Fitting a helical minibinder to the strands of TraO

A face of beta strands rich in leucine, phenylalanine and glycine poses a problem of fit. Its nonpolar side chains offer surface to bury, its glycines leave low patches between them, and any polar group that a binder covers needs a partner to replace water. The target here was such a face on the conjugative transposon protein TraO from Flavobacteriales, and the binder was a helical miniprotein of 66 residues. All structures and outcomes below came from a structure prediction model, so real binding may differ.

Target sequence: MGSKIFAQQMIPKQIGIEFTYSVFPKSPEKQNYMFSTGLVSYSKNGNYFFGLTEFSRKYYKYTSCDIPIDTFLLNGGYSFYLWGDFMRNVNLNLGIGGLVGYEQVNRGNELLYDGSMLTATDNFIYGANGKLSIESYLTEHLVFLVNGQLRFLKNSQMANFHSLLGVGIRYNF

Starting binder sequence: GLIELFIAAQYDEDGGEEEGAELVKEIIKVIKEKNPPDDPPAQAAIEFLEDVLEDLEEEVEEAASQ

Each design made changes to the binder and was compared with the baseline, the best design up to that point.

Design 1. Q10F+N35Y was predicted to bind better than the starting binder. In helix 1, Gln10 had hydrogen-bonded to the backbone of the target's Gln149 and rested against Leu150 and Ser163. Phe10 gave up that bond but extended the contact to Pro25, Gly148 and Leu164, and made a backbone hydrogen bond with Ser163. In the loop after helix 2, Tyr35 stayed against the target's Phe80, as Asn35 had, and added a hydrogen bond to Asn47. Both rings probably buried more nonpolar surface, though their shares could not be separated. This design became the baseline.

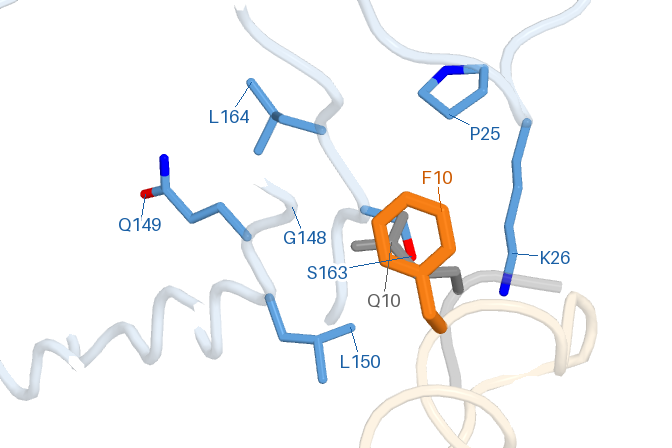
Q10F is shown with the old side chain in gray, the new one in orange and target residues, including Pro25, Gly148, Leu150, Ser163 and Leu164, in blue. Only one of the repeated predictions is pictured each time, with dashes for its possible hydrogen bonds; a bond that most other predictions lack is treated as absent in the text.

Design 2. F6Y+A45L was predicted to bind far worse, and the model could not place the binder reliably. Phe6 in helix 1 had lain across the target's Gly130, Lys131, Leu132, Gly148, Gln149 and Leu150, while Ala45 in helix 3 had met Phe80. A hydroxyl buried without a partner, or a leucine crowding Phe80, could each have spoiled the fit.

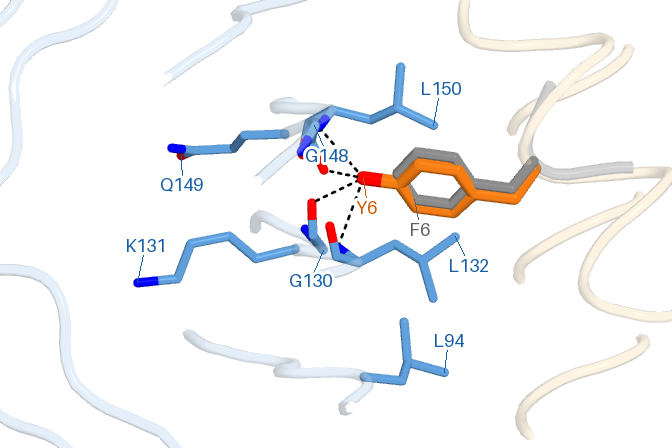
F6Y is shown with target residues including Gly130, Leu132, Gly148 and Leu150.

Design 3. With A42G+L49V, predicted binding was much worse, again with no trustworthy placement. In helix 3, Ala42 had touched the target's Phe80 and Leu49 its Ile96. Both changes shortened a contacting side chain, and both glycine and valine favor helices less than the residues they replaced, so the interface or the helix itself may have suffered.

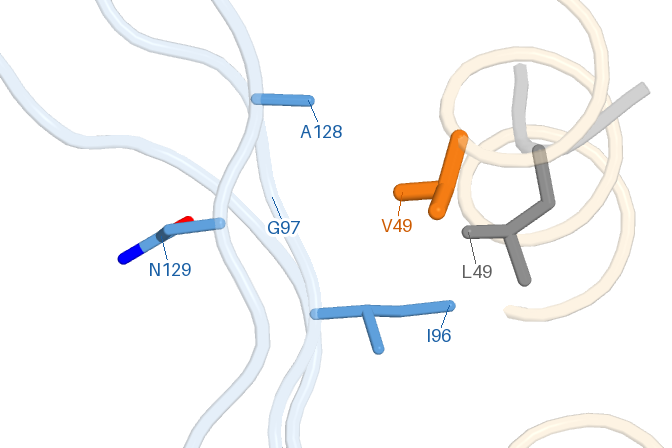
L49V is shown with the target's Ile96, Gly97, Ala128 and Asn129.

Design 4. L2V+E13D left predicted binding about the same. Leu2, at the start of helix 1, had only grazed the target's Leu82 and Leu94, and Val2 still brushed Leu94. In the first loop, Glu13 had leaned on the target's Lys26, which the shorter Asp13 hardly reached. These peripheral contacts seemed to matter little, and the baseline stayed.

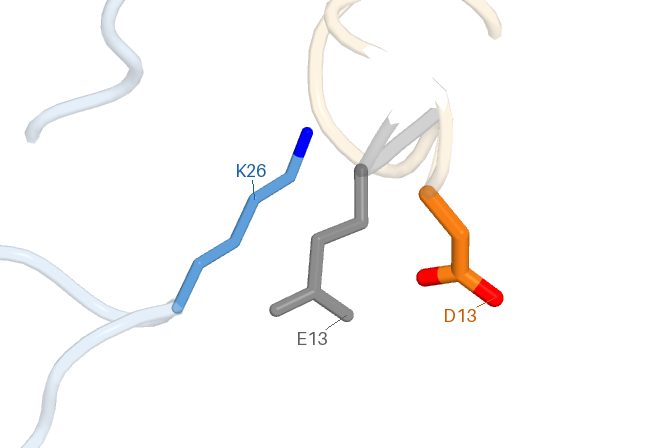
E13D is shown beside the target's Lys26.

Design 5. E13H+Y35I was predicted to bind far worse, leaving the binder's position uncertain. His13 removed the negative charge beside the target's Lys26, and Ile35 had neither the ring that had met Phe80 nor the hydroxyl to bond with Asn47. The loss of Tyr35 was the likelier cause, since the contact at position 13 had just proved dispensable, but it was not tested alone.

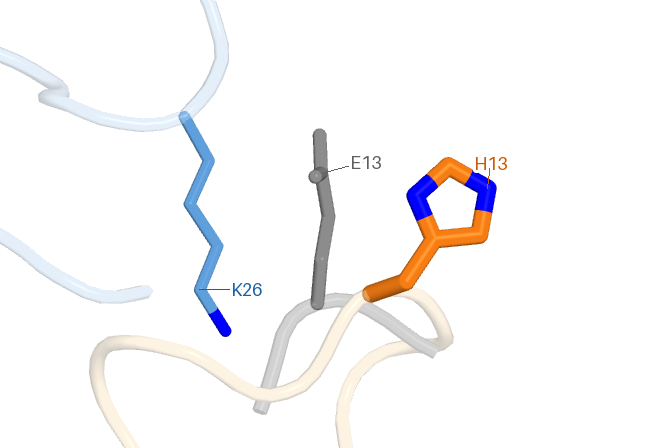
E13H is shown with the target's Lys26.

Design 6. For D12I+E59P, the prediction was worse binding. Asp12 in the first loop had made no lasting contact, and Ile12 merely skimmed the target's Lys26. Near the end of helix 3, Glu59 had lain against the target's Phe152, formed a salt bridge with Lys154 and hydrogen-bonded to Asn160. Pro59 kept none of this, and the binder's Asp55 also left Phe152. Proline has no charge and no backbone NH, so it plausibly cost both the polar contacts and some local helix.

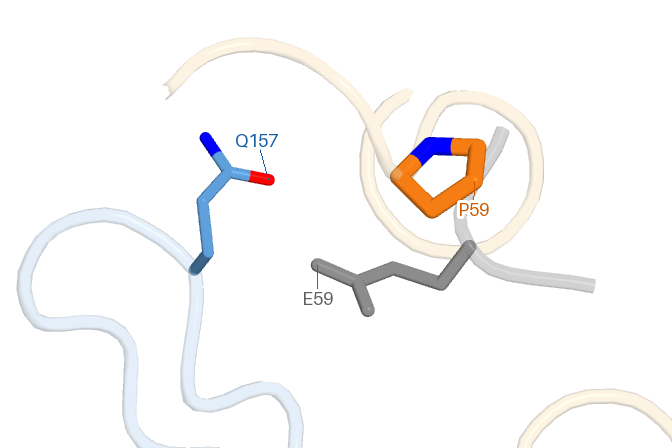
E59P is shown near the target's Gln157, with the old binder laid onto the new pose.

Design 7. F6L+F48M was predicted to bind much worse. Leu6 in helix 1 retained only the target's Leu132 and Leu150 from the broad patch under Phe6. In helix 3, Phe48 had covered the target's Ile96, Gly97, Gly98 and Ala128, and Met48 lost Ile96. Both replacements were still hydrophobic, which suggested that shape mattered. Glycines leave strand backbone exposed, and a flat ring can cover it more fully than a branched or flexible chain.

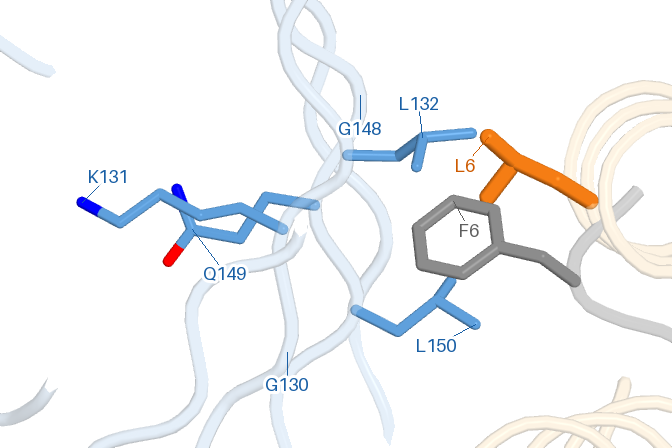
F6L is shown with target residues including Gly130, Lys131, Leu132, Gly148 and Leu150.

Design 8. F10M+E13K made little difference to predicted binding. Met10 in helix 1 kept the target's Gly148, Leu150 and Ser163, including the backbone hydrogen bond, but lost Pro25 and Leu164. Lys13 in the loop no longer touched the target's Lys26. A long nonpolar chain apparently sufficed at position 10, and even a charge reversal seemed tolerable at 13. The baseline kept Phe10 and Glu13.

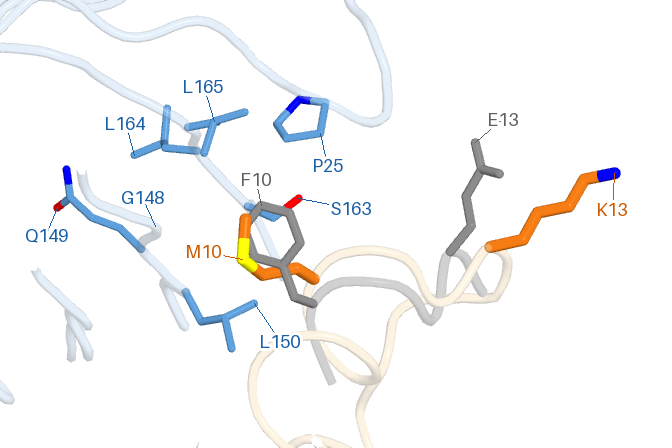
F10M and E13K are shown with target residues including Pro25, Gly148, Leu150 and Ser163.

Design 9. D12Q+L56P was predicted to bind far worse. Gln12 gave the first loop a new backbone hydrogen bond with the target's Lys26. In helix 3, however, Leu56 had rested on the target's Phe152 and Phe161, and Pro56 held neither. Losing that hydrophobic contact while putting proline within a helix probably outweighed any gain in the loop.

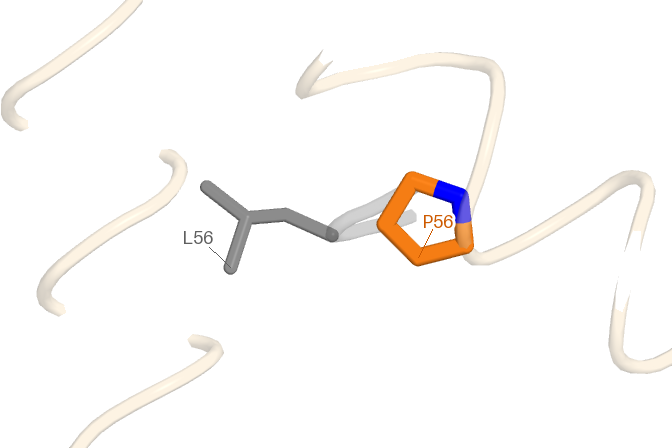
L56P is shown with the old binder laid onto the new pose and no target residue close enough to be drawn.

Design 10. Predicted binding was much worse for F10V+L49Y, and no dependable complex emerged. Valine in helix 1 was probably too short to span the target's Gly148, Leu150 and Ser163 as phenylalanine and methionine had. Tyrosine in helix 3 brought bulk and a hydroxyl to where Leu49 had met the target's Ile96. Both smaller and larger residues at 49 had now accompanied large losses, hinting at a close fit, though each came with another change.

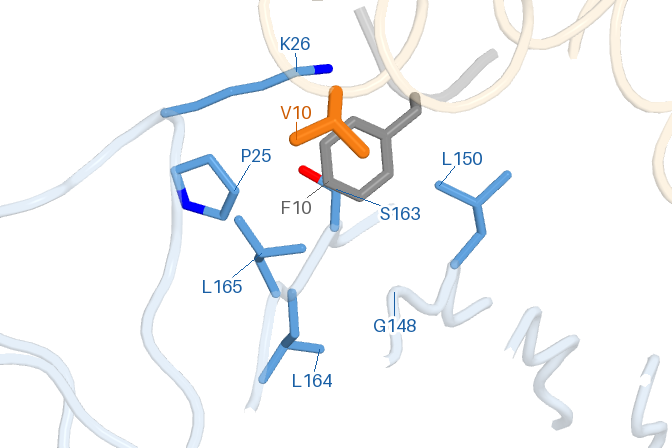
F10V is shown with target residues including Pro25, Gly148, Leu150, Ser163 and Leu164.

Design 11. G16A+L56H was predicted to bind worse. Ala16 in the first loop stayed at the fringe of the target's Phe161, as Gly16 had. His56 in helix 3 lost the hold of Leu56 on Phe152 and Phe161, and the binder's Asp55 and Glu59 also came away from Phe152. Histidine is more polar than leucine and likely suited this aromatic pair poorly, so the earlier loss with proline may not have been solely a matter of helix shape.

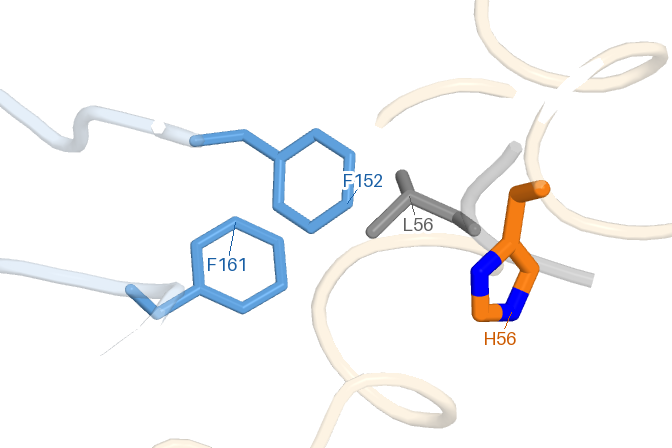
L56H is shown with the target's Phe152 and Phe161.

Design 12. E17I+F48E was also predicted to bind worse. Glu17 in helix 2 had been marginally in touch with the target's Asn160 and Phe161, and Ile17 made no stable contact. Glu48 in helix 3 only skimmed the patch from Ile96 to Gly98 and Ala128 that Phe48 had covered. A carboxylate found no charged partner there and buried little nonpolar surface, making it the more likely cause.

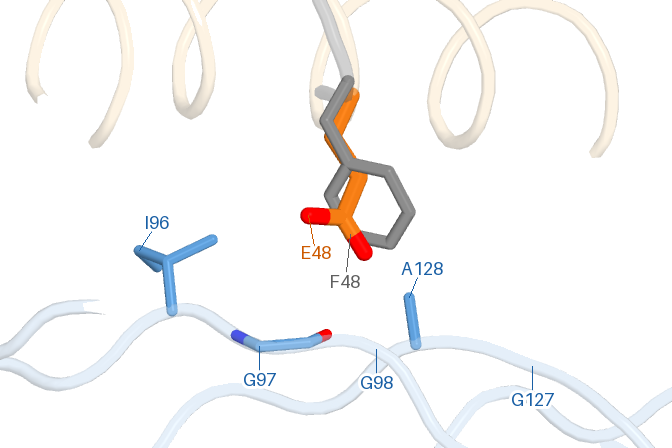
F48E is shown with the target's Ile96, Gly97, Gly98, Gly127 and Ala128.

Design 13. D12S+A45S was predicted to bind better. Where Asp12 had been free of the target, Ser12 made a backbone hydrogen bond with Lys26, although the binder's Tyr11 and Glu13 gave up their contacts with that residue. Ser45 in helix 3 remained against the target's Phe80, consistent with a site suited to small side chains, and the binder's Val52 gained contact with Ala128. The binder may have settled a little differently, but these modest shifts did not reveal which change helped. Both were carried into the new baseline.

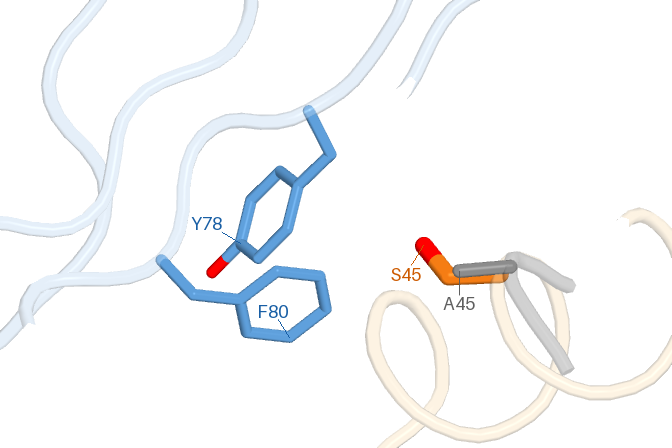
A45S is shown with the target's Tyr78 and Phe80.

Design 14. With I7L+D14Y, predicted binding was essentially unchanged. Neither position 7 in helix 1 nor position 14 in the first loop engaged the target before or after. Even a large aromatic residue apparently added nothing without a surface to lie on, and the baseline stayed.

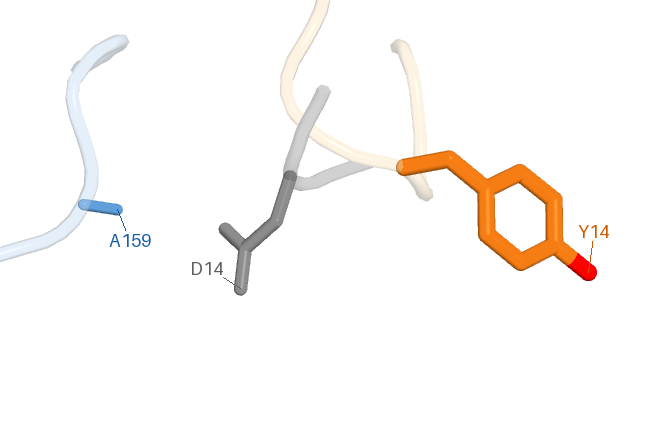
D14Y is shown with the target's Ala159.

Design 15. Y11N+G15D was predicted to bind about as well as the baseline. At the end of helix 1, Tyr11 had only brushed the target's Lys26. Asn11 made a backbone hydrogen bond with it, but the binder's Ser12 lost its own, which looked like an even exchange. Loop position 15 stayed clear of the target as either residue. Neither change was kept.

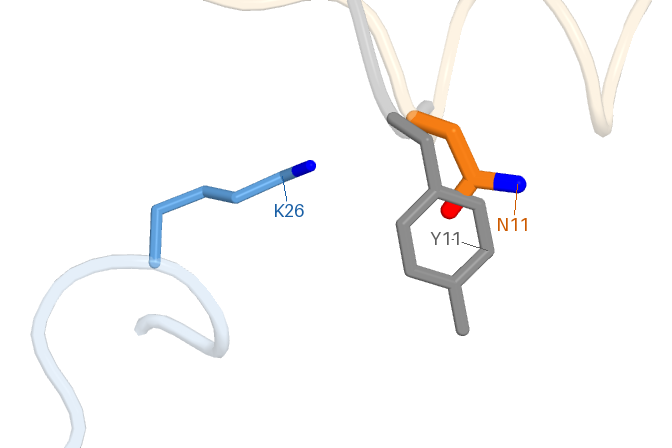
Y11N is shown beside the target's Lys26.

Design 16. A9S+E59D was predicted to bind worse. Ala9 in helix 1 had sat against the target's Leu150, which the more polar Ser9 scarcely met. Asp59 in helix 3 preserved the salt bridge with the target's Lys154 but lost the contact Glu59 had with Phe152, and the binder's Val52 left Ala128. Keeping the charge pair was thus not enough, and the thinner nonpolar contact at either site could have been responsible.

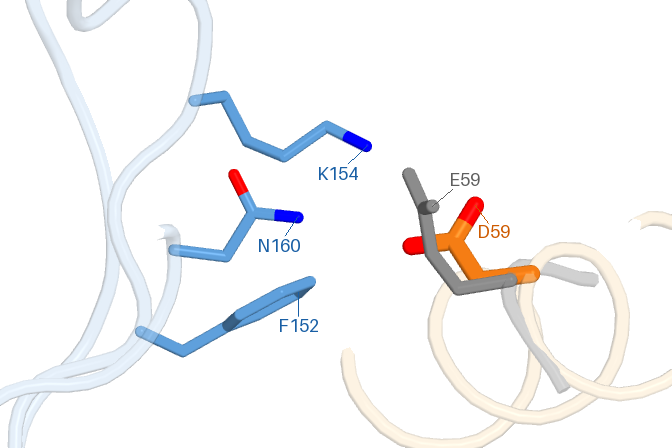
E59D is shown with the target's Phe152, Lys154 and Asn160.

Design 17. I3L+Y11N produced no clear change in predicted binding. In helix 1, Ile3 had lightly touched the target's Leu92 and Leu132, and Leu3 grazed only Leu132. Asn11, like Tyr11, was this time just at the edge of the target's Lys26. Both positions seemed too peripheral to matter much, and the baseline stayed.

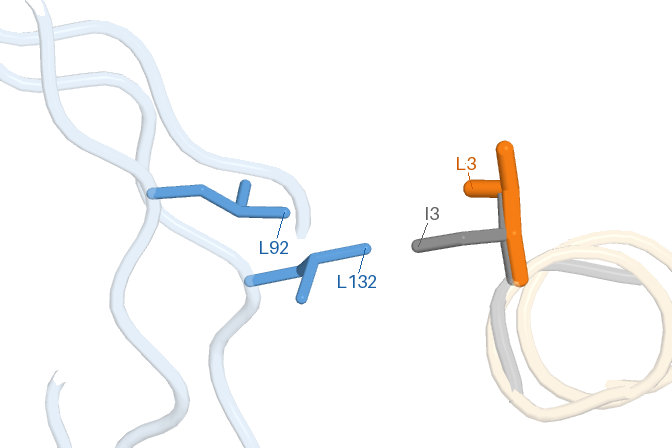
I3L is shown with the target's Leu92 and Leu132.

The best overall was design 13, carrying Q10F+D12S+N35Y+A45S. It was predicted to bind far better than the starting binder, and its interface was modelled with confidence.

Final binder sequence: GLIELFIAAFYSEDGGEEEGAELVKEIIKVIKEKYPPDDPPAQASIEFLEDVLEDLEEEVEEAASQ

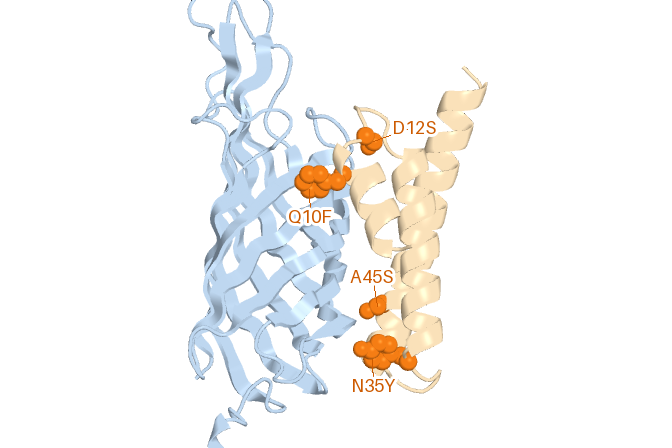
The whole final complex is shown with the target in pale blue, the binder in pale orange and the side chains that differ from the start as orange spheres.

Because changes came in pairs, the preferences of single positions remained inferences. The predictions favored flat nonpolar rings over the target's glycine patches, with the binder's Phe6 on Gly130 and Gly148 and its Phe48 on Gly97 and Gly98. They favored phenylalanine or methionine at binder position 10 and alanine at 9, both against the target's Leu150, and leucines at 49 and 56, against Ile96 and the Phe152 and Phe161 pair respectively. Around the target's Phe80, they favored small residues, Ala42 and Ser45, together with Tyr35, which also bonded to Asn47. Toward the rim, they favored Glu59, long enough to meet both the target's Phe152 and Lys154, and Ser12 beside Lys26. Binder positions 2, 3, 7, 11, 14 and 15 tolerated the changes tried, as position 13 did for aspartate and lysine. The predictions argued against proline or glycine in helix 3, against polar replacements for Phe6, Phe48 or Leu56, and against shrinking or enlarging side chains that already fitted the target closely.